# Mutating a minibinder against a Sulfurimonas DUF5666 domain-containing protein

The starting design is a helical, 94-residue minibinder that lies across the strands and loops of its target, a DUF5666 domain-containing protein from Sulfurimonas.

Target sequence: MAFRVTTQGELHNLDIVAGQQYQIRYINKDYYNGEETIEEGMGTAIITDGNIYFSVVDPYGMDKLVMQVQVIQR

Starting design: KKKKFTKKQKRLLKKYNKEFARLTKRIFKELGFGDIDGLSSAQAKAFVAAIFSIVGFSDEEEQYFYYYLGSTFSKPTRQKIQVYLYEYRRRRRQ

Backbone model:
Amino acid sequence: MAFRVTTQGELHNLDIVAGQQYQIRYINKDYYNGEETIEEGMGTAIITDGNIYFSVVDPYGMDKLVMQVQVIQR
Amino acid sequence: KKKKFTKKQKRLLKKYNKEFARLTKRIFKELGFGDIDGLSSAQAKAFVAAIFSIVGFSDEEEQYFYYYLGSTFSKPTRQKIQVYLYEYRRRRRQ
């Protein structure tokens, strides 16, 4: 399936609940070597000022915001 | 299983944690914040604006700032800071 970012408009139609986990594909940037890869995993939904964001746990065990997200239905 | 930081990365973690802690303490004092944690959305916005006035935030600085946030703030608080940092950087690129 081709990667496509789910827009804010589309996200609002998915009944996203803050704090819940969703299966997502996202662009991961490795800041040490500059490589961008498409990753898949569970992201935690964050709602701030009416916008929906997702947080993932990075390979070092720290949560970080991810920006280019495709929500996969579960 | 998590990745382990290299010795070079650990030195950078110490360096950035020390600098970001110093800046955070100064900014909180100037803005009149009492607690390091439990920031409102307005407080998180003000903190992000203030620290951006001091730090240009290269990709490296941003990465280590995220690690500093993870070691310093509770999850709800650091999530707010991360969102406002993203929005602040996005607007500056326009």
């Amino acid at each position: 399936m081709a990667f496509r970012v789910t827009t804010q408009g589309e996200l609002h139609n998915l009944d996203i609940v803050a704090g819940q986990q969703y299966q997502i594909r996202y662009i991961n940037k490795d800041y040490y070597n500059g490589e961008e890869t498409i990753e898949e995993g569970m992201g935690t939904a964050i709602i701030t000022d009416g916008n929906i964001y997702f947080s993932v746990v990075d390979p070092y065990g720290m949560d970080k915001l991810v920006m280019q997200v495709q929500v996969i239905q579960r | 299983k998590k990745k382990k930081f290299t010795k070079k990365q650990k030195r950078l973690l110490k360096k950035y944690n020390k600098e970001f802690a110093r800046l955070t303490k100064r900014i909180f004092k100037e803005l009149g914040f009492g607690d390091i944690d439990g920031l409102s959305s307005a407080q998180a916005k003000a903190f992000v604006a203030a620290i951006f006035s001091i730090v240009g935030f290269s990709d490296e600085e941003e990465q280590y700032f995220y690690y500093y946030l993870g070691s310093t703030f509770s999850k709800p608080t650091r999530q707010k800071i991360q969102v406002y940092l993203y929005e602040y950087r996005r607007r500056r690129r326009q």

All structures and binding changes here come from a computational assessment of predicted interfaces, not from measurement. Target residues are marked "target"; all others belong to the binder.

The N-terminal loop rests on target Pro59, Tyr60 and Gly61. Helix 1 meets target Tyr32, and helix 3 covers target Tyr31, Tyr32 and Met62. Helix 4 crosses the strands bearing target Ile46, Thr48, Tyr53 and Leu65. Each trial modifies the best design so far, called the reference, and is compared with it.

## Trial 1: p.Val83Ala + p.Glu87Gln

This helix 4 pair ranks worse. Ala83 keeps target Thr48 and Tyr53 but loses valine's contact with target Leu65, while Gln87 preserves the hydrogen bond to target Tyr53. Thinner packing may contribute, as may the loss of Asp59's salt bridge to target Lys29.

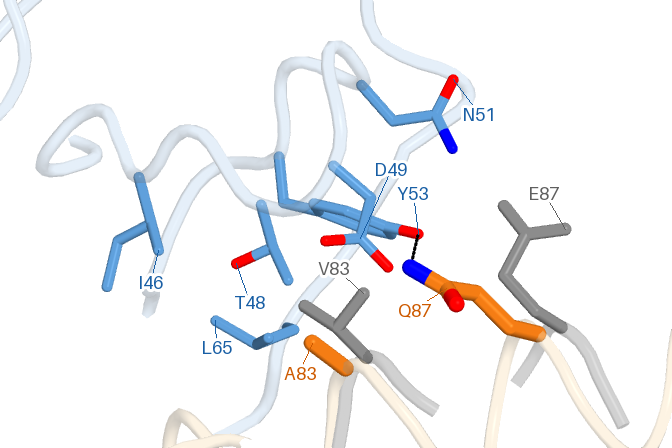
Mutations p.Val83Ala + p.Glu87Gln near target Thr48, Tyr53 and Leu65, with old side chains gray, new ones orange and target residues blue. Throughout, dashed lines are the polar contacts of just the one model drawn; some don't hold up in repeat predictions, and the text doesn't count them.

## Trial 2: p.Glu62Asn + p.Tyr86Lys

Computed binding drops sharply, and the variant cannot be placed reliably. In the reference, Glu62 only grazes target Tyr31, whereas Tyr86 covers target Tyr53, Leu65 and Met67. A charge on that hydrophobic patch is the likelier problem.

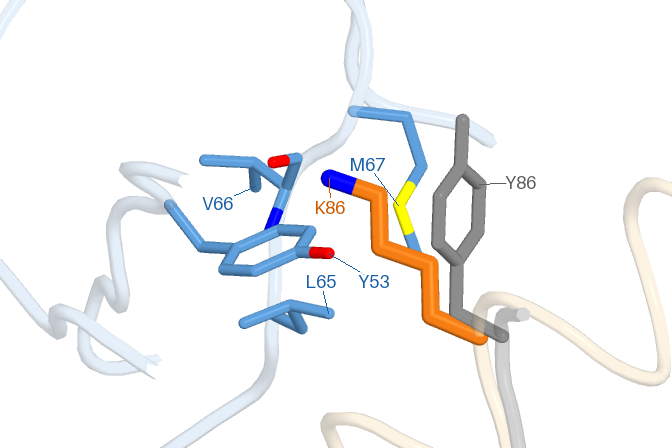
Mutation p.Tyr86Lys, overlaid on the reference pose beside target Tyr53, Leu65 and Met67.

## Trial 3: p.Gly70Asn + p.Tyr86Ile

The variant ranks better and becomes the reference. In helix 3, Gly70 hardly reaches target Met62; Asn70 packs against it and hydrogen-bonds to the backbone of target Asp63. Ile86 keeps tyrosine's three partners with a smaller nonpolar side chain. Either mutation could account for the gain.

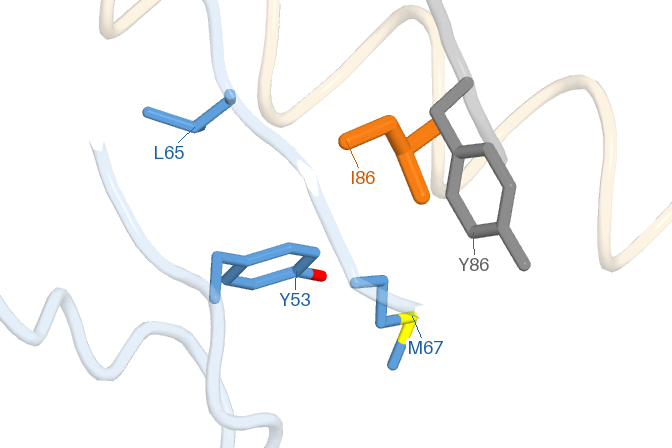
Mutation p.Tyr86Ile against target Tyr53, Leu65 and Met67.

## Trial 4: p.Gln9Val + p.Gly38Asn

Together these are predicted to boost binding, and both carry forward. Val9 gives up glutamine's hydrogen bonds to target Asp30 and Tyr60 but stays on target Tyr32, where Phe5 and Leu13 now join it. A nonpolar cluster around this ring plausibly outweighs the lost bonds. Loop residue 38 has no stable target contact in either form.

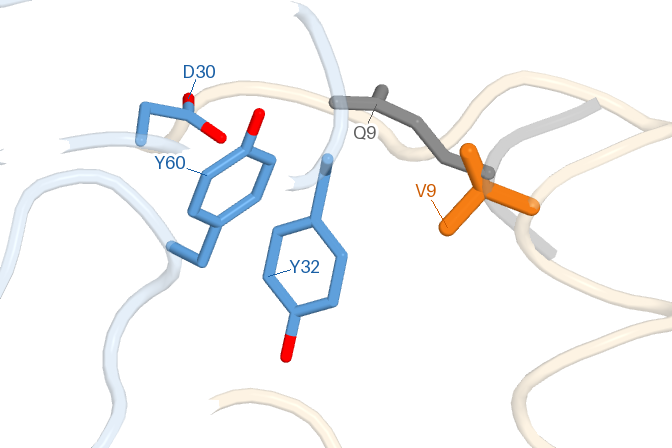
Mutation p.Gln9Val beside target Asp30, Tyr32 and Tyr60.

## Trial 5: p.Lys75Ser + p.Gln82His

These helix 4 mutations rank far worse. His82 still touches target Leu65 but loses glutamine's hydrogen bond to that residue's backbone, along with the packing on target Lys64. The short Ser75 also surrenders most of lysine's contact with target Asp63, so both may contribute.

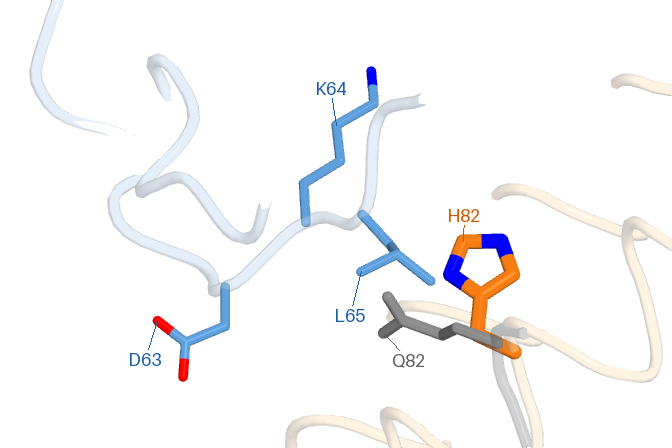
Mutation p.Gln82His alongside target Asp63, Lys64 and Leu65.

## Trial 6: p.Val9Ile + p.Gln82Arg

The pair is expected to hurt binding badly. Ile9 stays on target Tyr32, but the longer Arg82 moves the hydrogen bond from the backbone of target Leu65 to that of target Asp63, on which Arg78 no longer packs. Glutamine's reach may suit this strand better, although Gln63 also loses contacts with target Asp30 and Tyr31.

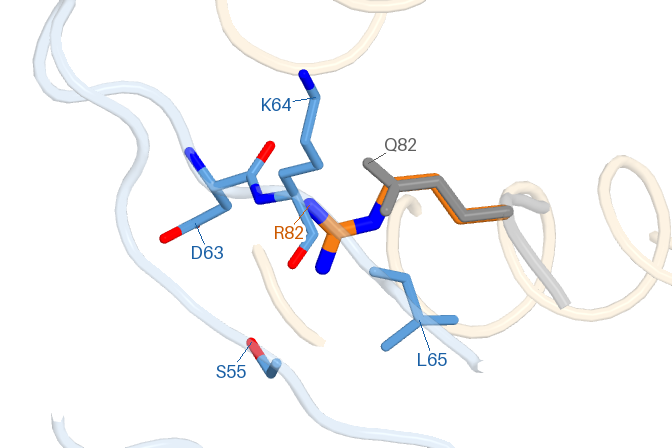
Mutation p.Gln82Arg near target Ser55, Asp63 and Leu65.

## Trial 7: p.Phe5Glu + p.Ile86Leu

Computed binding falls steeply. Phe5 spans target Tyr32 and Tyr60, while Glu5 holds neither, and Lys3 loses its salt bridges to target Asp30 and Glu35. Leu86 retains target Tyr53 and Leu65. Suspicion therefore falls on exchanging an aromatic ring for a negative charge near an acidic surface.

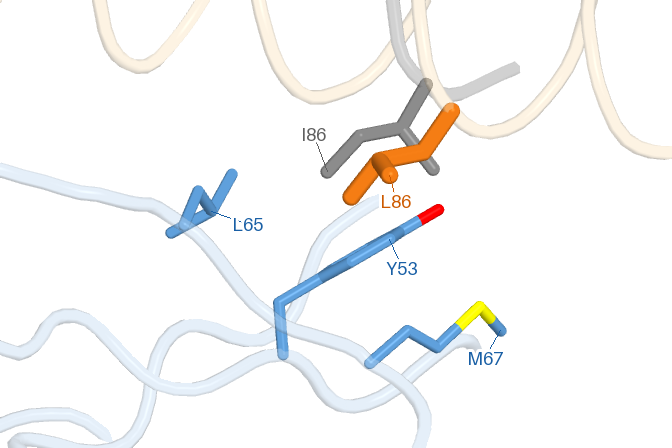
Mutation p.Ile86Leu facing target Tyr53, Leu65 and Met67.

## Trial 8: p.Val9Gln + p.Val55Ala

This combination ranks far worse. The restored Gln9 touches target Tyr32, but Phe5 and Leu13 leave the ring, supporting the idea that valine organizes the cluster. Residue 55 in helix 2 has no lasting target contact either way, though shrinking it could affect the binder's own fold.

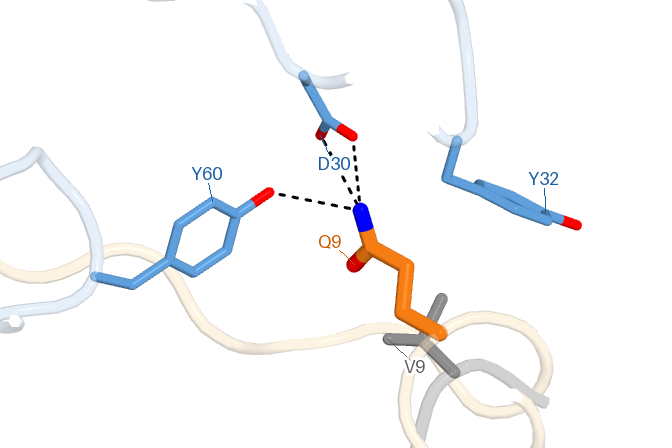
Mutation p.Val9Gln near target Asp30, Tyr32 and Tyr60.

## Trial 9: p.Lys3Trp + p.Arg90Thr

The mutations are predicted to diminish binding greatly. Trp3 preserves the backbone hydrogen bond to target Pro59 and the packing on target Pro59 and Tyr60, but cannot form lysine's salt bridges. In helix 4, Thr90 loses arginine's contact with target Met67. Either loss may matter.

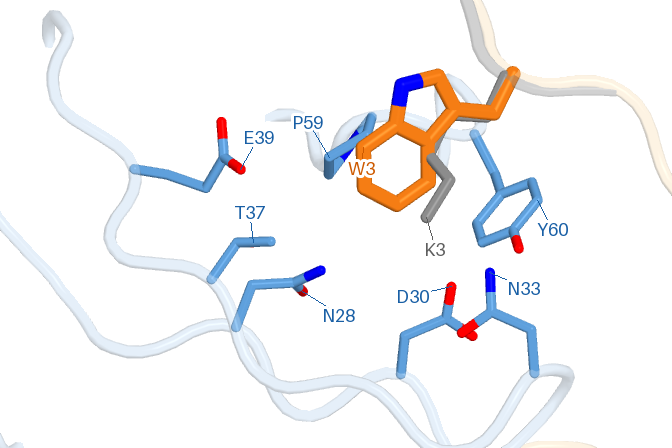
Mutation p.Lys3Trp among target Asp30, Pro59 and Tyr60.

## Trial 10: p.Lys3Leu + p.Ile86Lys

The design ranks far worse, with no dependable binding arrangement to inspect. Chemistry suggests two penalties: Leu3 cannot pair with target Asp30 and Glu35, and Lys86 brings a charge to where isoleucine lies against target Tyr53 and Leu65.

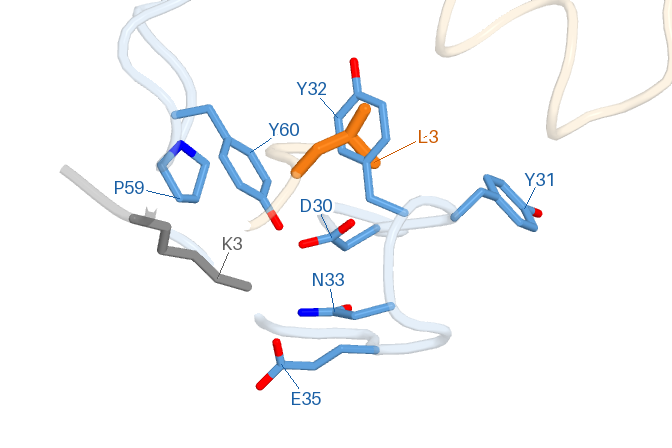
Mutation p.Lys3Leu, superimposed on the reference pose near target Asp30, Glu35 and Pro59.

## Trial 11: p.Leu13Ile + p.Ile86Glu

Computed binding goes down sharply. Ile13 loses leucine's contact with target Tyr32, Phe5 also leaves that ring, and the Lys3 salt bridges disappear. Glu86 abandons target Tyr53 and lies against target Leu65 and Met67, probably poor company for a carboxylate.

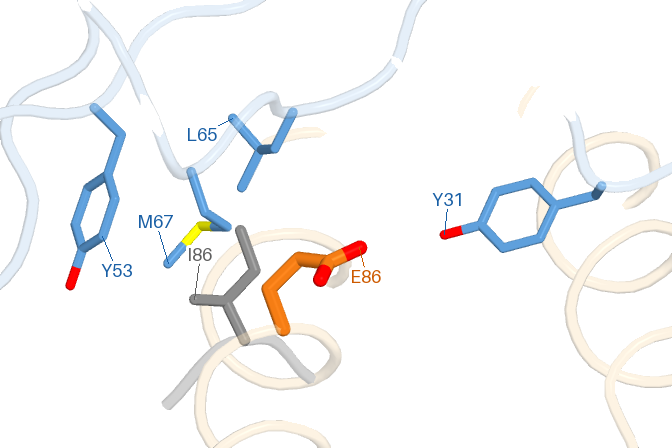
Mutation p.Ile86Glu beside target Tyr53, Leu65 and Met67.

## Trial 12: p.Val83Ala + p.Glu87Gln

On the current reference, this pair ranks about the same and is not kept. Ala83 again loses target Leu65, but its backbone now hydrogen-bonds to target Tyr53. Gln87 keeps its bond to target Tyr53 and drops the one to target Asn51. The contrast with trial 1 suggests that the cost depends on the surrounding design.

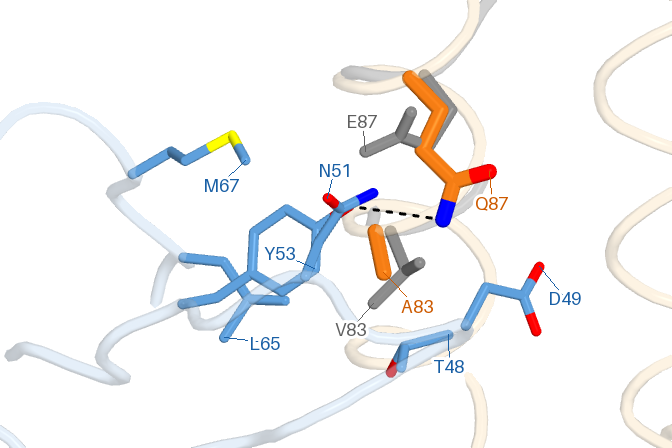
Mutations p.Val83Ala + p.Glu87Gln near target Asn51, Tyr53 and Leu65.

## Trial 13: p.Gln82Phe + p.Glu87Thr

These mutations are expected to hurt severely. Phe82 lies along target Asp63, Lys64 and Leu65, but its ring cannot replace glutamine's hydrogen bond to the target backbone. Thr87 loses the bonds to target Asn51 and Tyr53. Packing apparently does not compensate for these polar links.

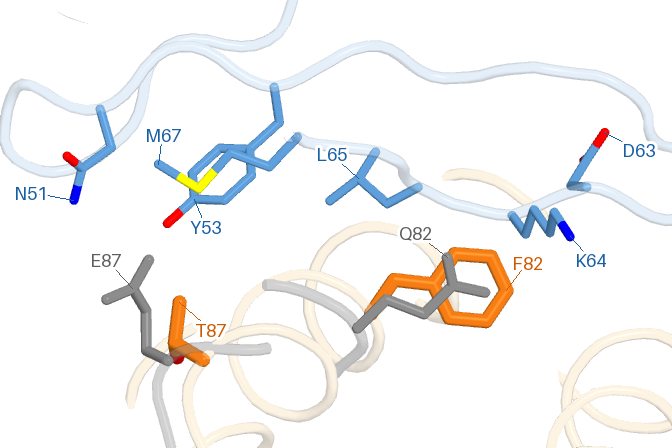
Mutations p.Gln82Phe + p.Glu87Thr with target Asn51, Tyr53, Lys64 and Leu65.

## Trial 14: p.Lys2Leu + p.Tyr67Ile

The variant ranks worse. In helix 3, Ile67 contacts target Tyr31 and Tyr32 instead of tyrosine's partner, target Met62. Leu2 loses lysine's contact with target Tyr60, and Lys3 detaches from target Pro59, suggesting a loosened N-terminal loop.

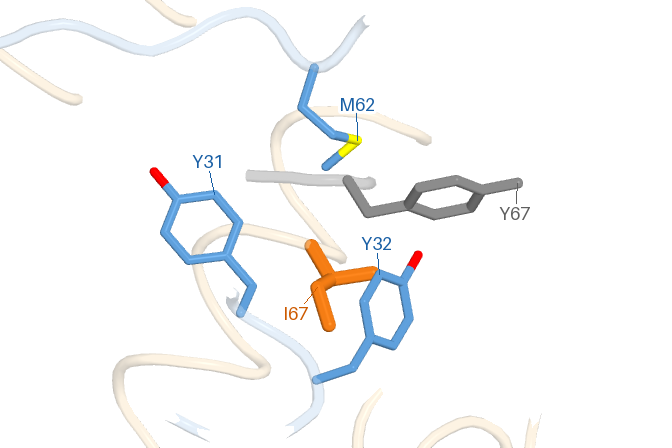
Mutation p.Tyr67Ile near target Tyr31, Tyr32 and Met62.

## Trial 15: p.Lys2Leu + p.Phe52Glu

Computed binding goes up, and both mutations enter the reference. Leu2 now keeps target Tyr60 and adds target Gly61, while Glu87 gains packing on target Tyr53. Residue 52 in helix 2 has no persistent target partner before or after, so contacts do not explain any contribution it makes. With Leu2 tolerated here, Ile67 looks the likelier liability in trial 14.

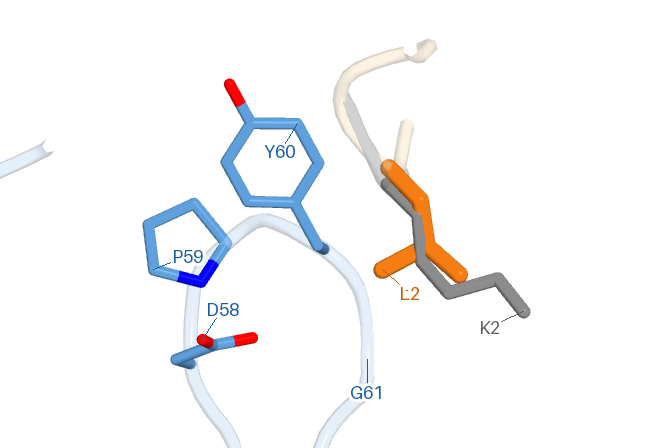
Mutation p.Lys2Leu beside target Pro59, Tyr60 and Gly61.

## Trial 16: p.Leu2Lys + p.Gln79Glu

Predicted binding is essentially unchanged, and the reference stands. Lys2 retains only target Tyr60. In helix 4, the similarly shaped Glu79 keeps glutamine's packing on target Ile46 and hydrogen bond to target Ser55, and adds target Leu65. Both swaps may be harmless, or their effects may cancel.

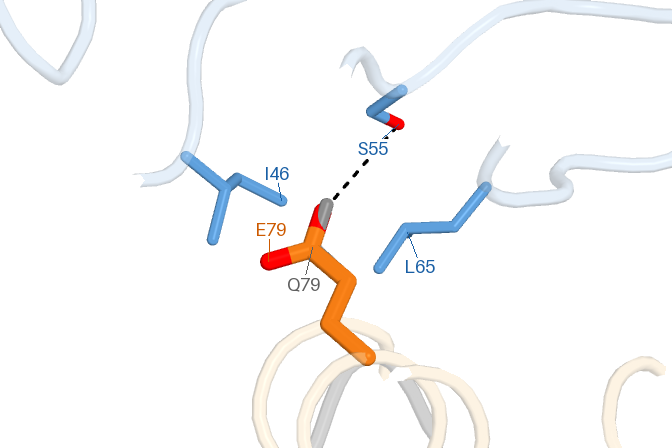
Mutation p.Gln79Glu with target Ile46, Ser55 and Leu65.

## Trial 17: p.Glu60Lys + p.Glu87Ser

This pair is predicted to diminish binding. Ser87 appears too short to keep glutamate's hydrogen bonds to target Asn51 and Tyr53. Residue 60 in helix 3 only skims the loop around target Tyr31 in either form, although its charge reversal could also count.

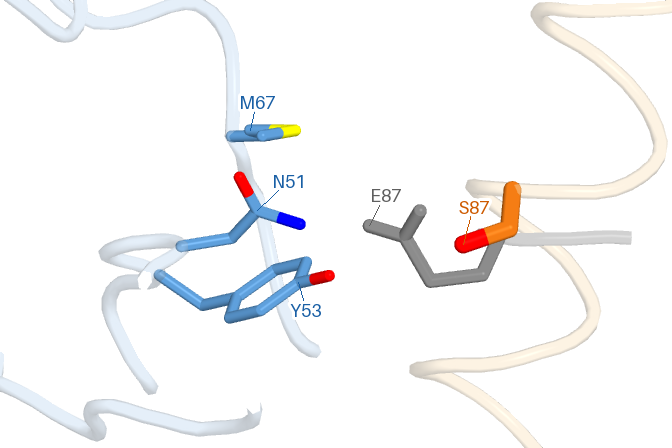
Mutation p.Glu87Ser facing target Asn51, Tyr53 and Met67.

## Trial 18: p.Val83Leu + p.Arg90Ile

The design ranks worse. Although larger than valine, Leu83 loses target Leu65, keeping only target Thr48 and Tyr53. Ile90 merely brushes arginine's partner, target Met67, and Gln79 leaves target Ile46. Fit seems to matter more along helix 4 than added hydrophobicity.

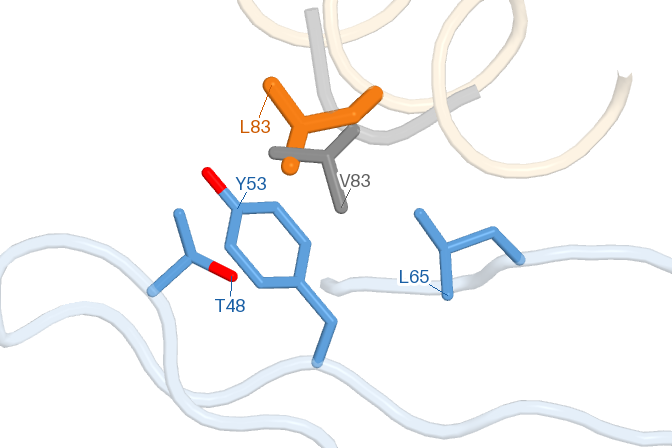
Mutation p.Val83Leu near target Thr48, Tyr53 and Leu65.

## Trial 19: p.Leu13Val + p.Glu87Lys

The combination is expected to hurt binding. The shorter Val13 no longer holds target Tyr32. Lys87 trades glutamate's bonds to target Asn51 and Tyr53 for a salt bridge with target Asp49, which apparently fails to repay the combined losses.

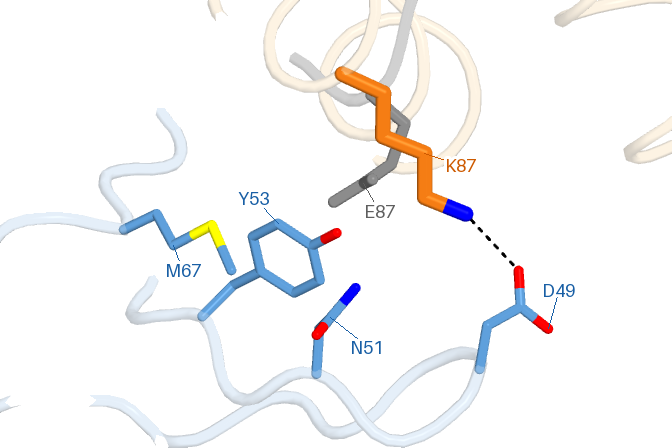
Mutation p.Glu87Lys among target Asp49, Asn51 and Tyr53.

## The final design

The best design is that of trial 15, carrying p.Lys2Leu + p.Gln9Val + p.Gly38Asn + p.Phe52Glu + p.Gly70Asn + p.Tyr86Ile. It ranks far better than the start, and its interface is predicted with confidence.

Final sequence: KLKKFTKKVKRLLKKYNKEFARLTKRIFKELGFGDIDNLSSAQAKAFVAAIESIVGFSDEEEQYFYYYLNSTFSKPTRQKIQVYLIEYRRRRRQ

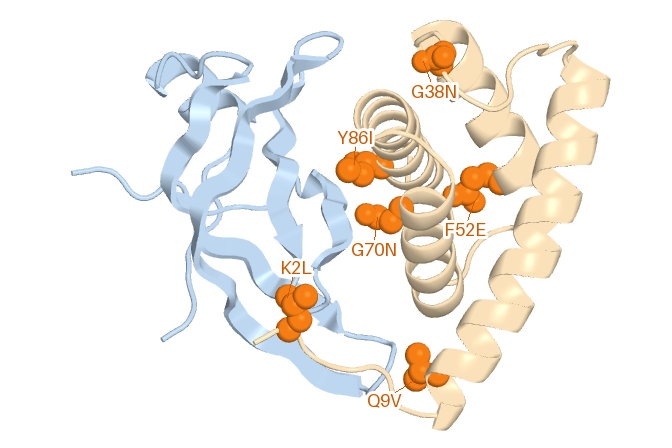
The final complex, with the target pale blue, the binder pale orange and side chains that differ from the start as orange spheres.

## What this target wants from a binder

Because the mutations come in pairs, preferences at single positions are inferences.

Around target Tyr32 and Tyr60, the predictions favor a nonpolar cluster of Phe5, Val9 and Leu13, with a positive Lys3 paired to target Asp30 and Glu35. At target Met62 they favor the aromatic Tyr67 and the amide of Asn70, which also bonds to the target backbone.

Along helix 4, they favor Gln82 bonded to the backbone of target Leu65, and compact, branched Val83 and Ile86 on target Tyr53 and Leu65. Position 87 appears to need a polar side chain long enough to bond to target Tyr53, with Arg90 reaching target Met67 beyond it. Leucine or lysine at position 2 and glutamine or glutamate at 79 seem acceptable.

The predictions disfavor charge at 86, an acid at 5, loss of the charge at 3, rings or arginine at 82, short or positive residues at 87, and beta-branched replacements at 13, 67 or 90.